Side-chain substitutions in a minibinder against a Lactiplantibacillus immunity protein

The target was an immunity 63 family protein from Lactiplantibacillus, possibly a single domain of it. The site was a largely helical surface, with aliphatic side chains bordered by polar and aromatic ones. All structures and binding effects described here came from computation rather than experiment.

Target sequence: MYSERGTENTHNVTDNLFEITYWVISSITDTLAIAYMRAHISSNQTQRKVIFDQKLRLLSMVGENYKKAGEIEISEGLKTAPL

Starting 94-residue binder: MSEEARRLLEELERILREKPLDEAIREVADRRREYYERRGRPRYVSSVRLVKREALKLARELKALGDEDALRLLRRIMLAFVRMTVPEEAEEAQ

Predicted starting complex, target first:
């Protein structure tokens, strides 16, 4: 019966599990985006922008929720270290 | 896309779908390295080496933790990566 009150607790646990999972995959998607940038960058391109764009492309292929998480992570990073 | 590039991509996808993840990461790297070396693309070969090292490191860590959900997610990411990057790289290596 009171397990329905746990809907908010279940949601919070789900958000925490998703967040932990995202942190795990963020490291490898960073590596893959860096590898892409190193192979494909030209002298007229900003390295960080190429990396960010590629990371978001990868995440979007895995899932929209992962793409949104990546957009938030990148946006927060840009506030402290602008391109 | 050239026939040779298409065959490479199909083979990489099969490896990632069908083999244990650590074996798949190594074989994908070997097939990409061979393809790019044959075509004189040292930047692509360097990229292959980096990806292999870091993907294997993560796969081993996740296996040691017994995190099967994260291992499945890593496989999906590797599949997305080859599907997105190999056609472009193989075509440019023609």
């Amino acid at each position: 019966m009171y397990s329905e009150r746990g809907t908010e607790n279940t949601h919070n646990v789900t958000d925490n599990l998703f967040e932990i999972t995202y942190w795990v995959i963020s490291s490898i998607t960073d590596t893959l985006a860096i590898a892409y940038m190193r192979a494909h960058i030209s002298s007229n391109q900003t390295q960080r922008k190429v990396i960010f764009d590629q990371k978001l492309r990868l995440l979007s292929m895995v899932g929209e929720n992962y793409k949104k998480a990546g957009e938030i992570e990148i946006s927060e990073g840009l506030k402290t270290a602008p391109l | 896309m050239s026939e040779e590039a298409r065959r490479l991509l199909e083979e990489l996808e099969r490896i990632l779908r069908e083999k244990p993840l650590d074996e798949a990461i190594r074989e994908v790297a070997d097939r990409r390295r061979e393809y790019y070396e044959r075509r004189g693309r040292p930047r692509y070969v360097s990229s292959v080496r980096l990806v292999k090292r870091e993907a294997l490191k993560l796969a081993r860590e996740l296996k040691a933790l017994g995190d099967e959900d994260a291992l499945r997610l890593l496989r999906r990411i590797m599949l997305a990566f080859v599907r997105m990057t190999v056609p472009e790289e193989a075509e440019e290596a023609q």

The binder engaged the site through its third helix (contacts from R43 to L62) and its fourth (L73 to E89). Each design was made from, and compared with, the best one so far, termed the incumbent. All substitutions were in the binder.

The first design, E54Q, weakened the modelled interaction. In helix 3, the glutamate had rested against target T31. The neutral glutamine instead met target I25 and V62, and binder L73 lost target Y66. Such a change of partners suggested that the binder had shifted on the site.

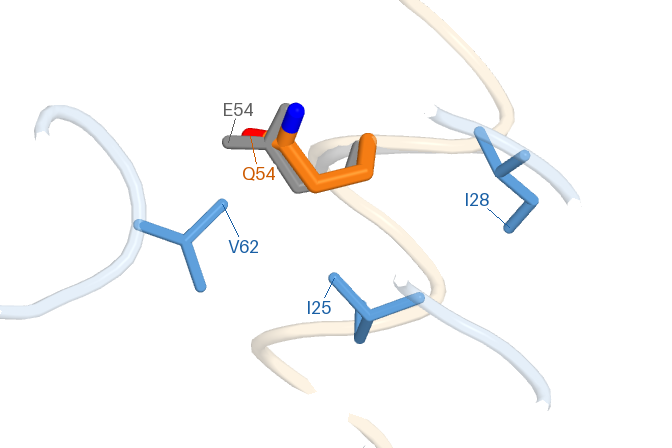
E54Q near target I25, I28 and V62, with the old binder laid onto the new pose; the old side chain is gray, the new one orange and target residues blue. Throughout, dashed lines are the polar contacts of just the one model drawn; the text goes by what most predictions agree on, which may be fewer bonds.

R76K, in helix 4, left the modelled interaction about the same. The shorter lysine gave up the arginine's hydrogen bond to the backbone of target V62, and binder L73 lost target Y66. New contacts, from binder L58 to target V24 and binder I77 to target V62, may have compensated. The substitution was not kept.

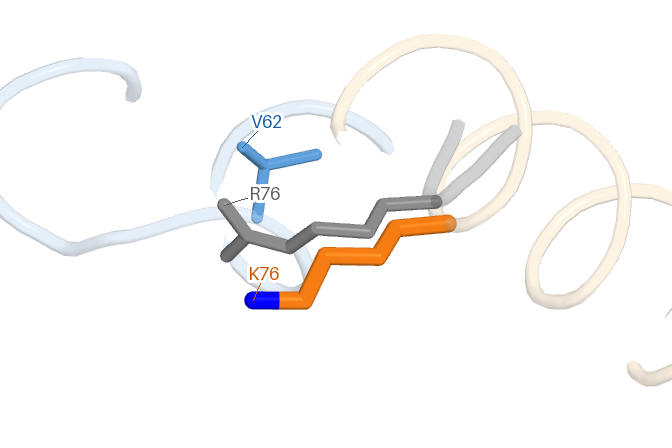
R76K beside target V62.

With E54Q/E88Y/E89A, the modelled interaction became much weaker, and the binder could not be placed reliably. In helix 4, E88 had hydrogen-bonded to target Y36 and E89 to target H40. Removing both carboxylates may have loosened this end of the interface, but their share could not be separated from that of E54Q.

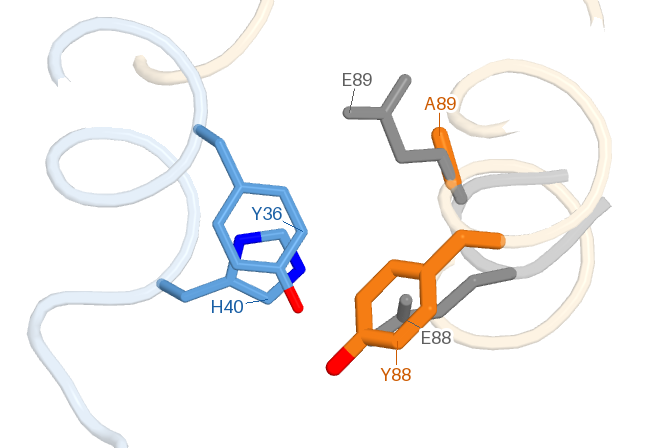
E88Y/E89A with target Y36 and H40.

R43F/Y44W/I77V greatly weakened the modelled interaction and left the binding mode uncertain. Binder R43 had hydrogen-bonded to the backbone of target A39, Y44 had lain against target A39 and H40, and I77 had covered target I25, I28 and T29. Lost side-chain hydrogen bonding, a bulkier ring and a shorter aliphatic group were all possible causes.

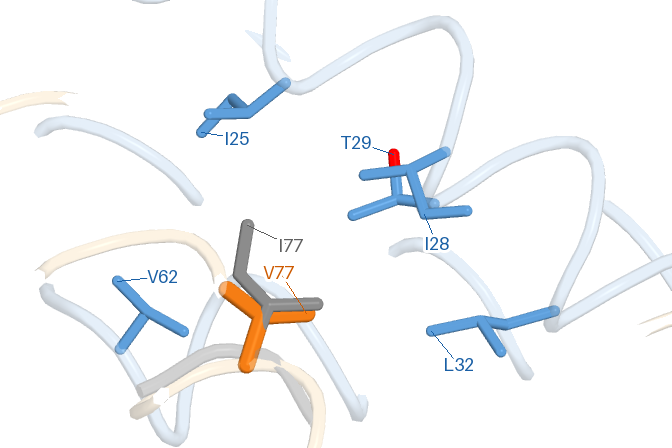
I77V among target I25, I28, T29, L32 and V62, with the variant laid onto the earlier design's pose.

A80S also made the modelled interaction far weaker, with no dependable arrangement of the two chains. The helix 4 alanine had sat against target M61. A hydroxyl was probably costly to bury beside this nonpolar side chain, and serine also favors helices less than alanine does.

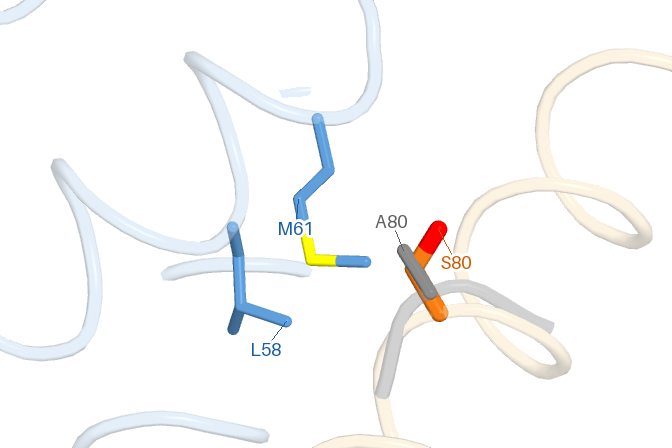
A80S near target L58 and M61.

The modelled interaction grew stronger with F81W, which became the incumbent. The helix 4 phenylalanine had contacted target L32 and L58, whereas the tryptophan retained only L32. Elsewhere, binder R76 settled against target V62 and binder E88 gained a hydrogen bond to target H40. The larger ring may therefore have helped by adjusting how the whole helix sat.

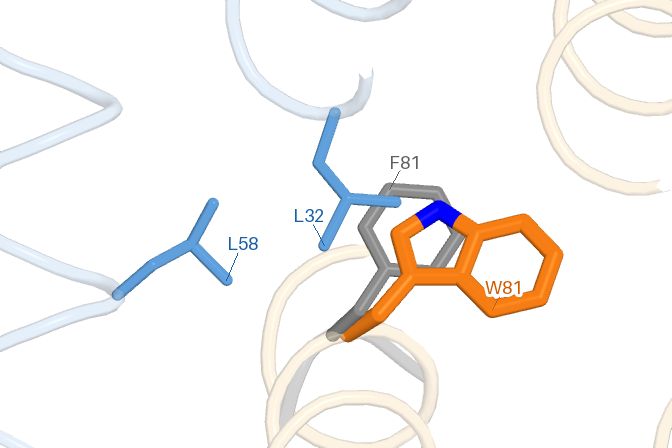
F81W with target L32 and L58.

S47D sharply weakened the modelled interaction, and no convincing complex emerged. In the incumbent, this helix 3 serine lay against target A35 and hydrogen-bonded to its backbone. Aspartate is larger and, when charged, cannot donate a side-chain hydrogen bond, so it probably suited this close approach poorly.

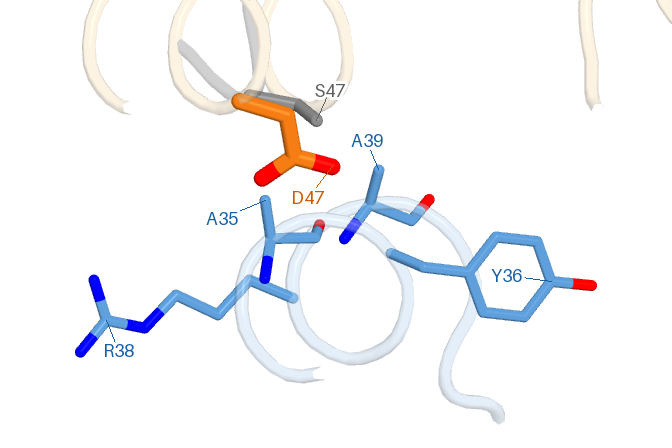
S47D near target A35, Y36, R38 and A39, with the variant laid onto the earlier design's pose.

For R43G/L73A/W81F, the modelled interaction was far weaker and the binder's position unresolved. The design shrank the side chains that had met target A39 (from R43), I25 and Y66 (from L73), and L32 (from W81). Phenylalanine had supported a complex in the starting binder, so the truncations at 43 and 73 seemed likelier causes, although neither was isolated.

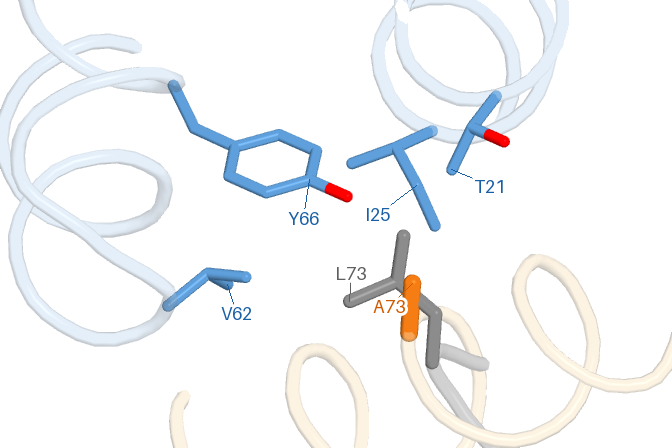
L73A among target T21, I25, V62 and Y66.

L58K strengthened the modelled interaction and was carried forward alongside W81. The binder's helix 3 leucine had lain against target V24 and I28, while the lysine formed a hydrogen bond to target S27. A long chain with a polar tip may have suited this boundary between nonpolar and polar surface.

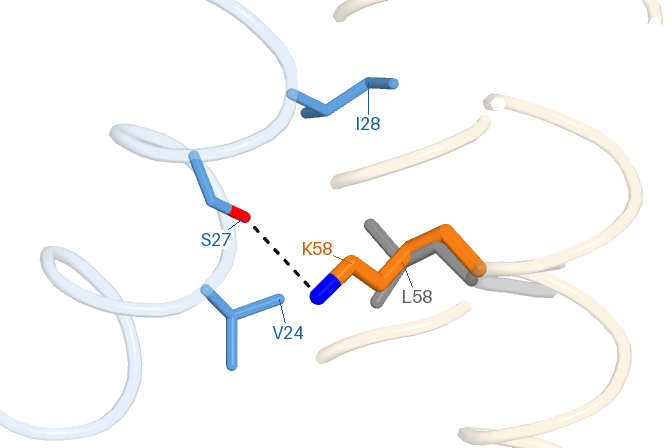
L58K beside target V24, S27 and I28.

T85I gave a much weaker modelled interaction, without a well-defined pose. The helix 4 threonine had only grazed target Y36 and Q54. A larger, wholly nonpolar group may have crowded these polar neighbors, but such light contacts did not explain the size of the loss.

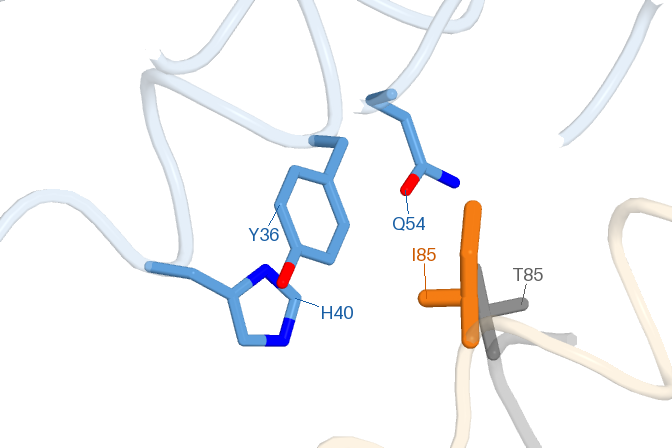
T85I near target Y36, H40 and Q54.

A80I made little difference to the modelled interaction and was not retained. Isoleucine kept the alanine's contact with target M61 and added V62. Binder M78 reached target I28 and L32, while binder R83 lost target M61. Together with A80S, this suggested that nonpolar character mattered more than size here.

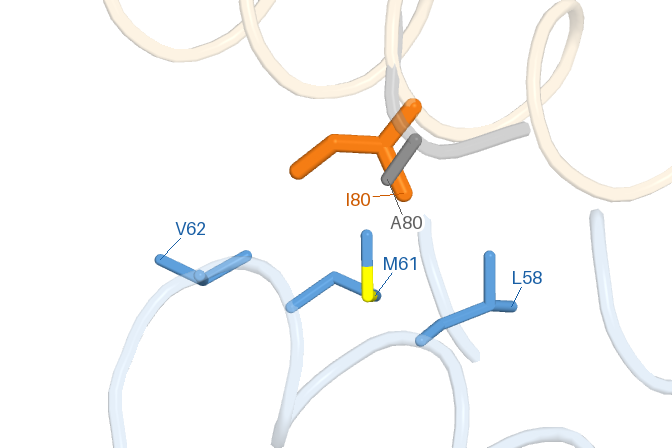
A80I with target L58, M61 and V62.

The modelled interaction weakened greatly with S47A. Alanine still touched target A35, but the hydrogen bond to that residue's backbone was gone. Because alanine added neither bulk nor charge, the result pointed to the serine hydroxyl itself, consistent with the earlier loss for aspartate.

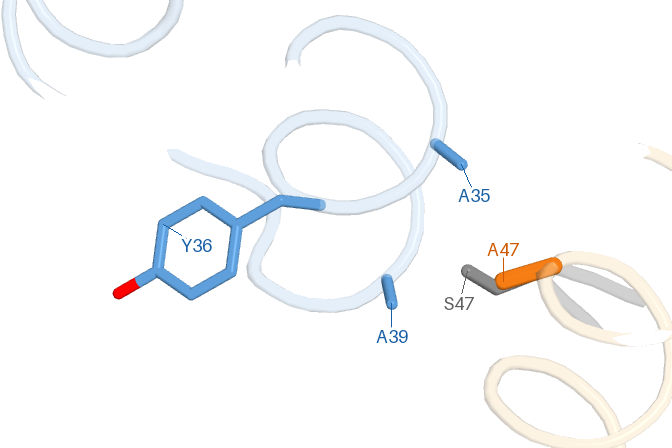
S47A beside target A35, Y36 and A39.

R43Y left the modelled interaction much weaker. In this incumbent, the arginine lay along target A39 and hydrogen-bonded to the backbone of target I41, in a loop. Tyrosine lost that bond and only brushed A39. A rigid ring apparently could not replace a long, flexible donor, in keeping with the combined designs that carried phenylalanine or glycine here.

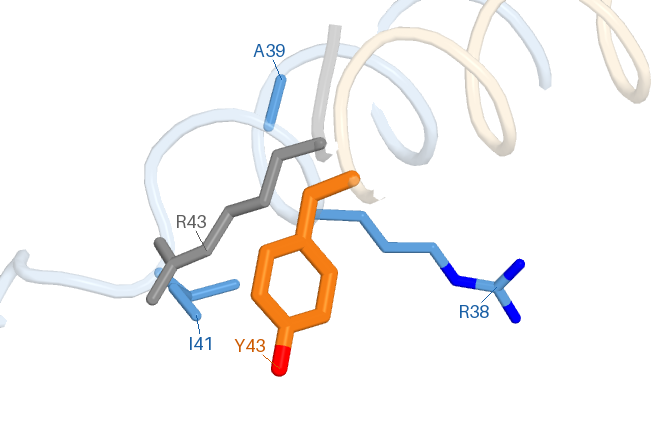
R43Y near target R38, A39 and I41.

E88K had no clear effect on the modelled interaction, and the incumbent stood. Lysine stayed against target H40 but lost the glutamate's hydrogen bonds to target Y36 and H40. Tolerance of a charge reversal suggested that these bonds contributed little on balance, perhaps because water competed for them.

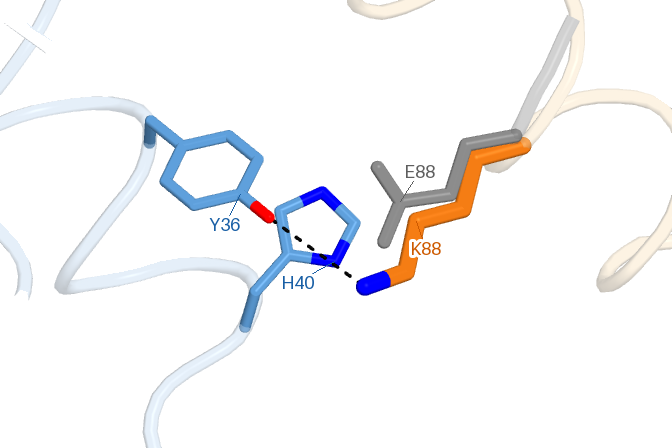
E88K with target Y36 and H40.

R76K, now in the W81/K58 background, again left the modelled interaction essentially unchanged and was set aside. The arginine had rested on target V62 and bonded to its backbone, whereas lysine made only glancing contact. That hydrogen bond thus appeared dispensable in both backgrounds.

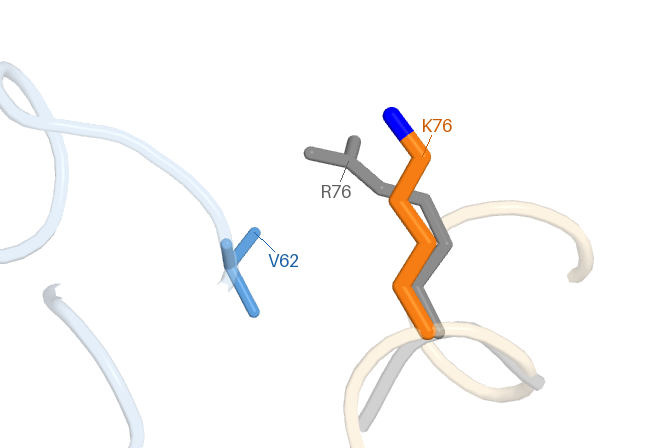
R76K next to target V62.

K58G made the modelled interaction far weaker, and no trustworthy pose was found. Glycine removed the side chain that had bonded to target S27. Since leucine had supported a complex without that bond, the loss more plausibly reflected missing bulk near target V24 and I28, or destabilization of helix 3.

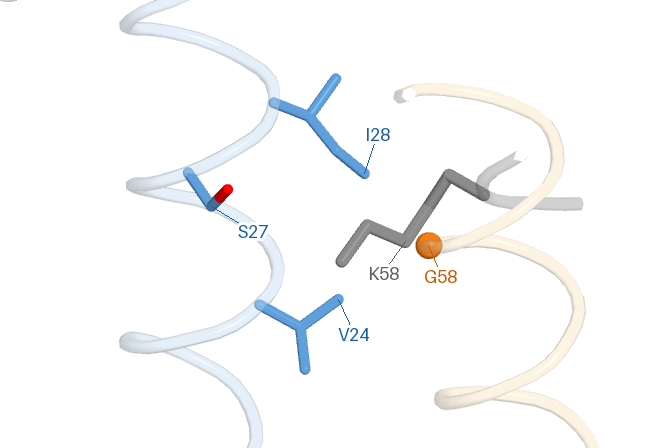
K58G near target V24, S27 and I28.

With L74M, the modelled interaction held about steady. Both side chains contacted target I28 from helix 4, and binder L50 gained a contact with target R38. Methionine seemed an equivalent nonpolar partner, and leucine was retained.

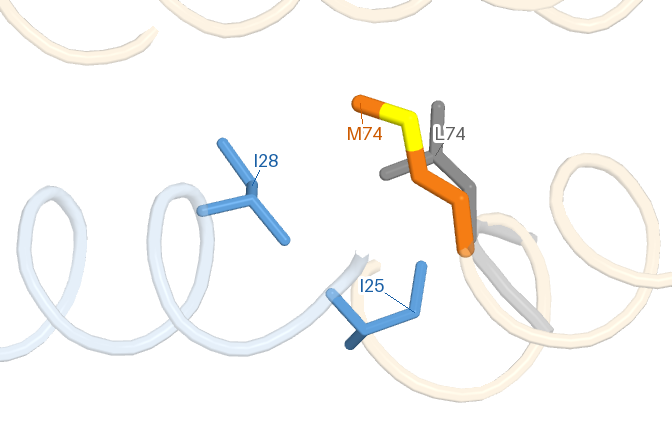
L74M beside target I25 and I28.

L50F/L73V/I77L produced a stronger modelled interaction and became the incumbent. In helix 3, F50 spanned target T31 and A35, where leucine had met only A35. In helix 4, V73 kept target I25 and Y66 and added T21, while L77 kept target I28 and T29 and exchanged I25 for L32 and V62. Broader nonpolar coverage apparently outweighed the loss of the bond from binder K58 to target S27 and of packing by binder S47 and R76 against target A35 and V62, respectively. No single substitution could be credited.

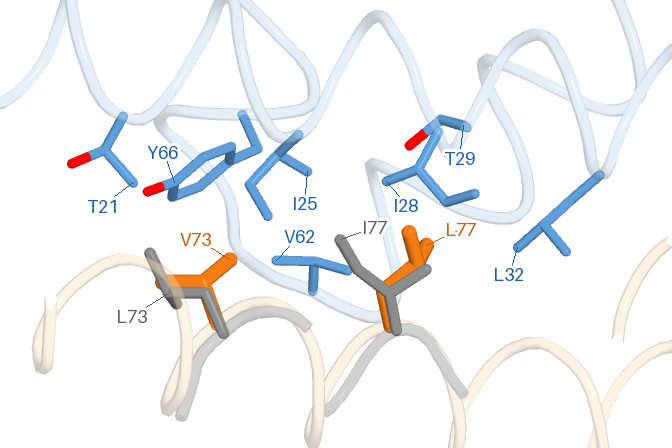
I77L and L73V among target T21, I25, I28, T29, L32, V62 and Y66.

F50L/K58L/L77I weakened the modelled interaction greatly. Binder L50 kept target T31 but lost A35, and I77 regained target I25 while losing T29 and L32. Binder L58 rested on target I28, which the lysine had only skimmed. Binder S47 also lost its hydrogen bond to the backbone of target A35, echoing S47A. These reversions suggested that V73 was not sufficient for the preceding gain.

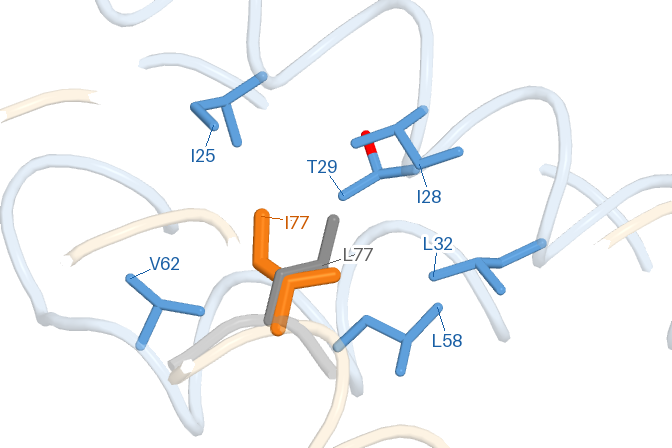
L77I with target I25, I28, T29, L32, L58 and V62.

The best design overall carried L50F/L58K/L73V/I77L/F81W. Its modelled interaction was far stronger than that of the starting binder, and its interface was predicted with confidence.

Final sequence: MSEEARRLLEELERILREKPLDEAIREVADRRREYYERRGRPRYVSSVRFVKREALKKARELKALGDEDALRVLRRLMLAWVRMTVPEEAEEAQ

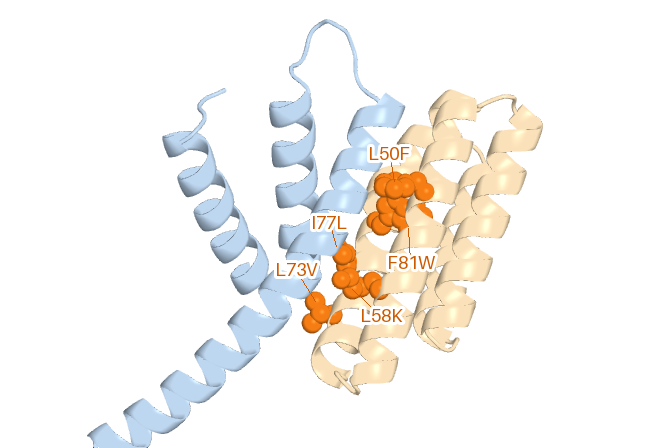
The final complex, with the target pale blue, the binder pale orange and side chains that differ from the start as orange spheres.

Overall, the predictions favored nonpolar coverage of target I25, I28, L32, M61 and V62 by helix 4. Binder position 81 preferred tryptophan to phenylalanine, position 80 accepted alanine or isoleucine, and position 74 accepted leucine or methionine. F50, V73 and L77 were favored as a set. Binder M84, against target R57, L58 and M61, was never varied.

Around this core, the predictions favored a small hydrogen-bond donor, serine, at binder position 47 for the backbone of target A35, and arginine at 43 beside target A39. They also preferred lysine at 58, glutamate at 54 and threonine at 85, while positions 76 and 88 tolerated lysine. The changes to avoid, by these predictions, were serine at 80, alanine or aspartate at 47, tyrosine at 43, glutamine at 54, glycine at 58 and isoleucine at 85.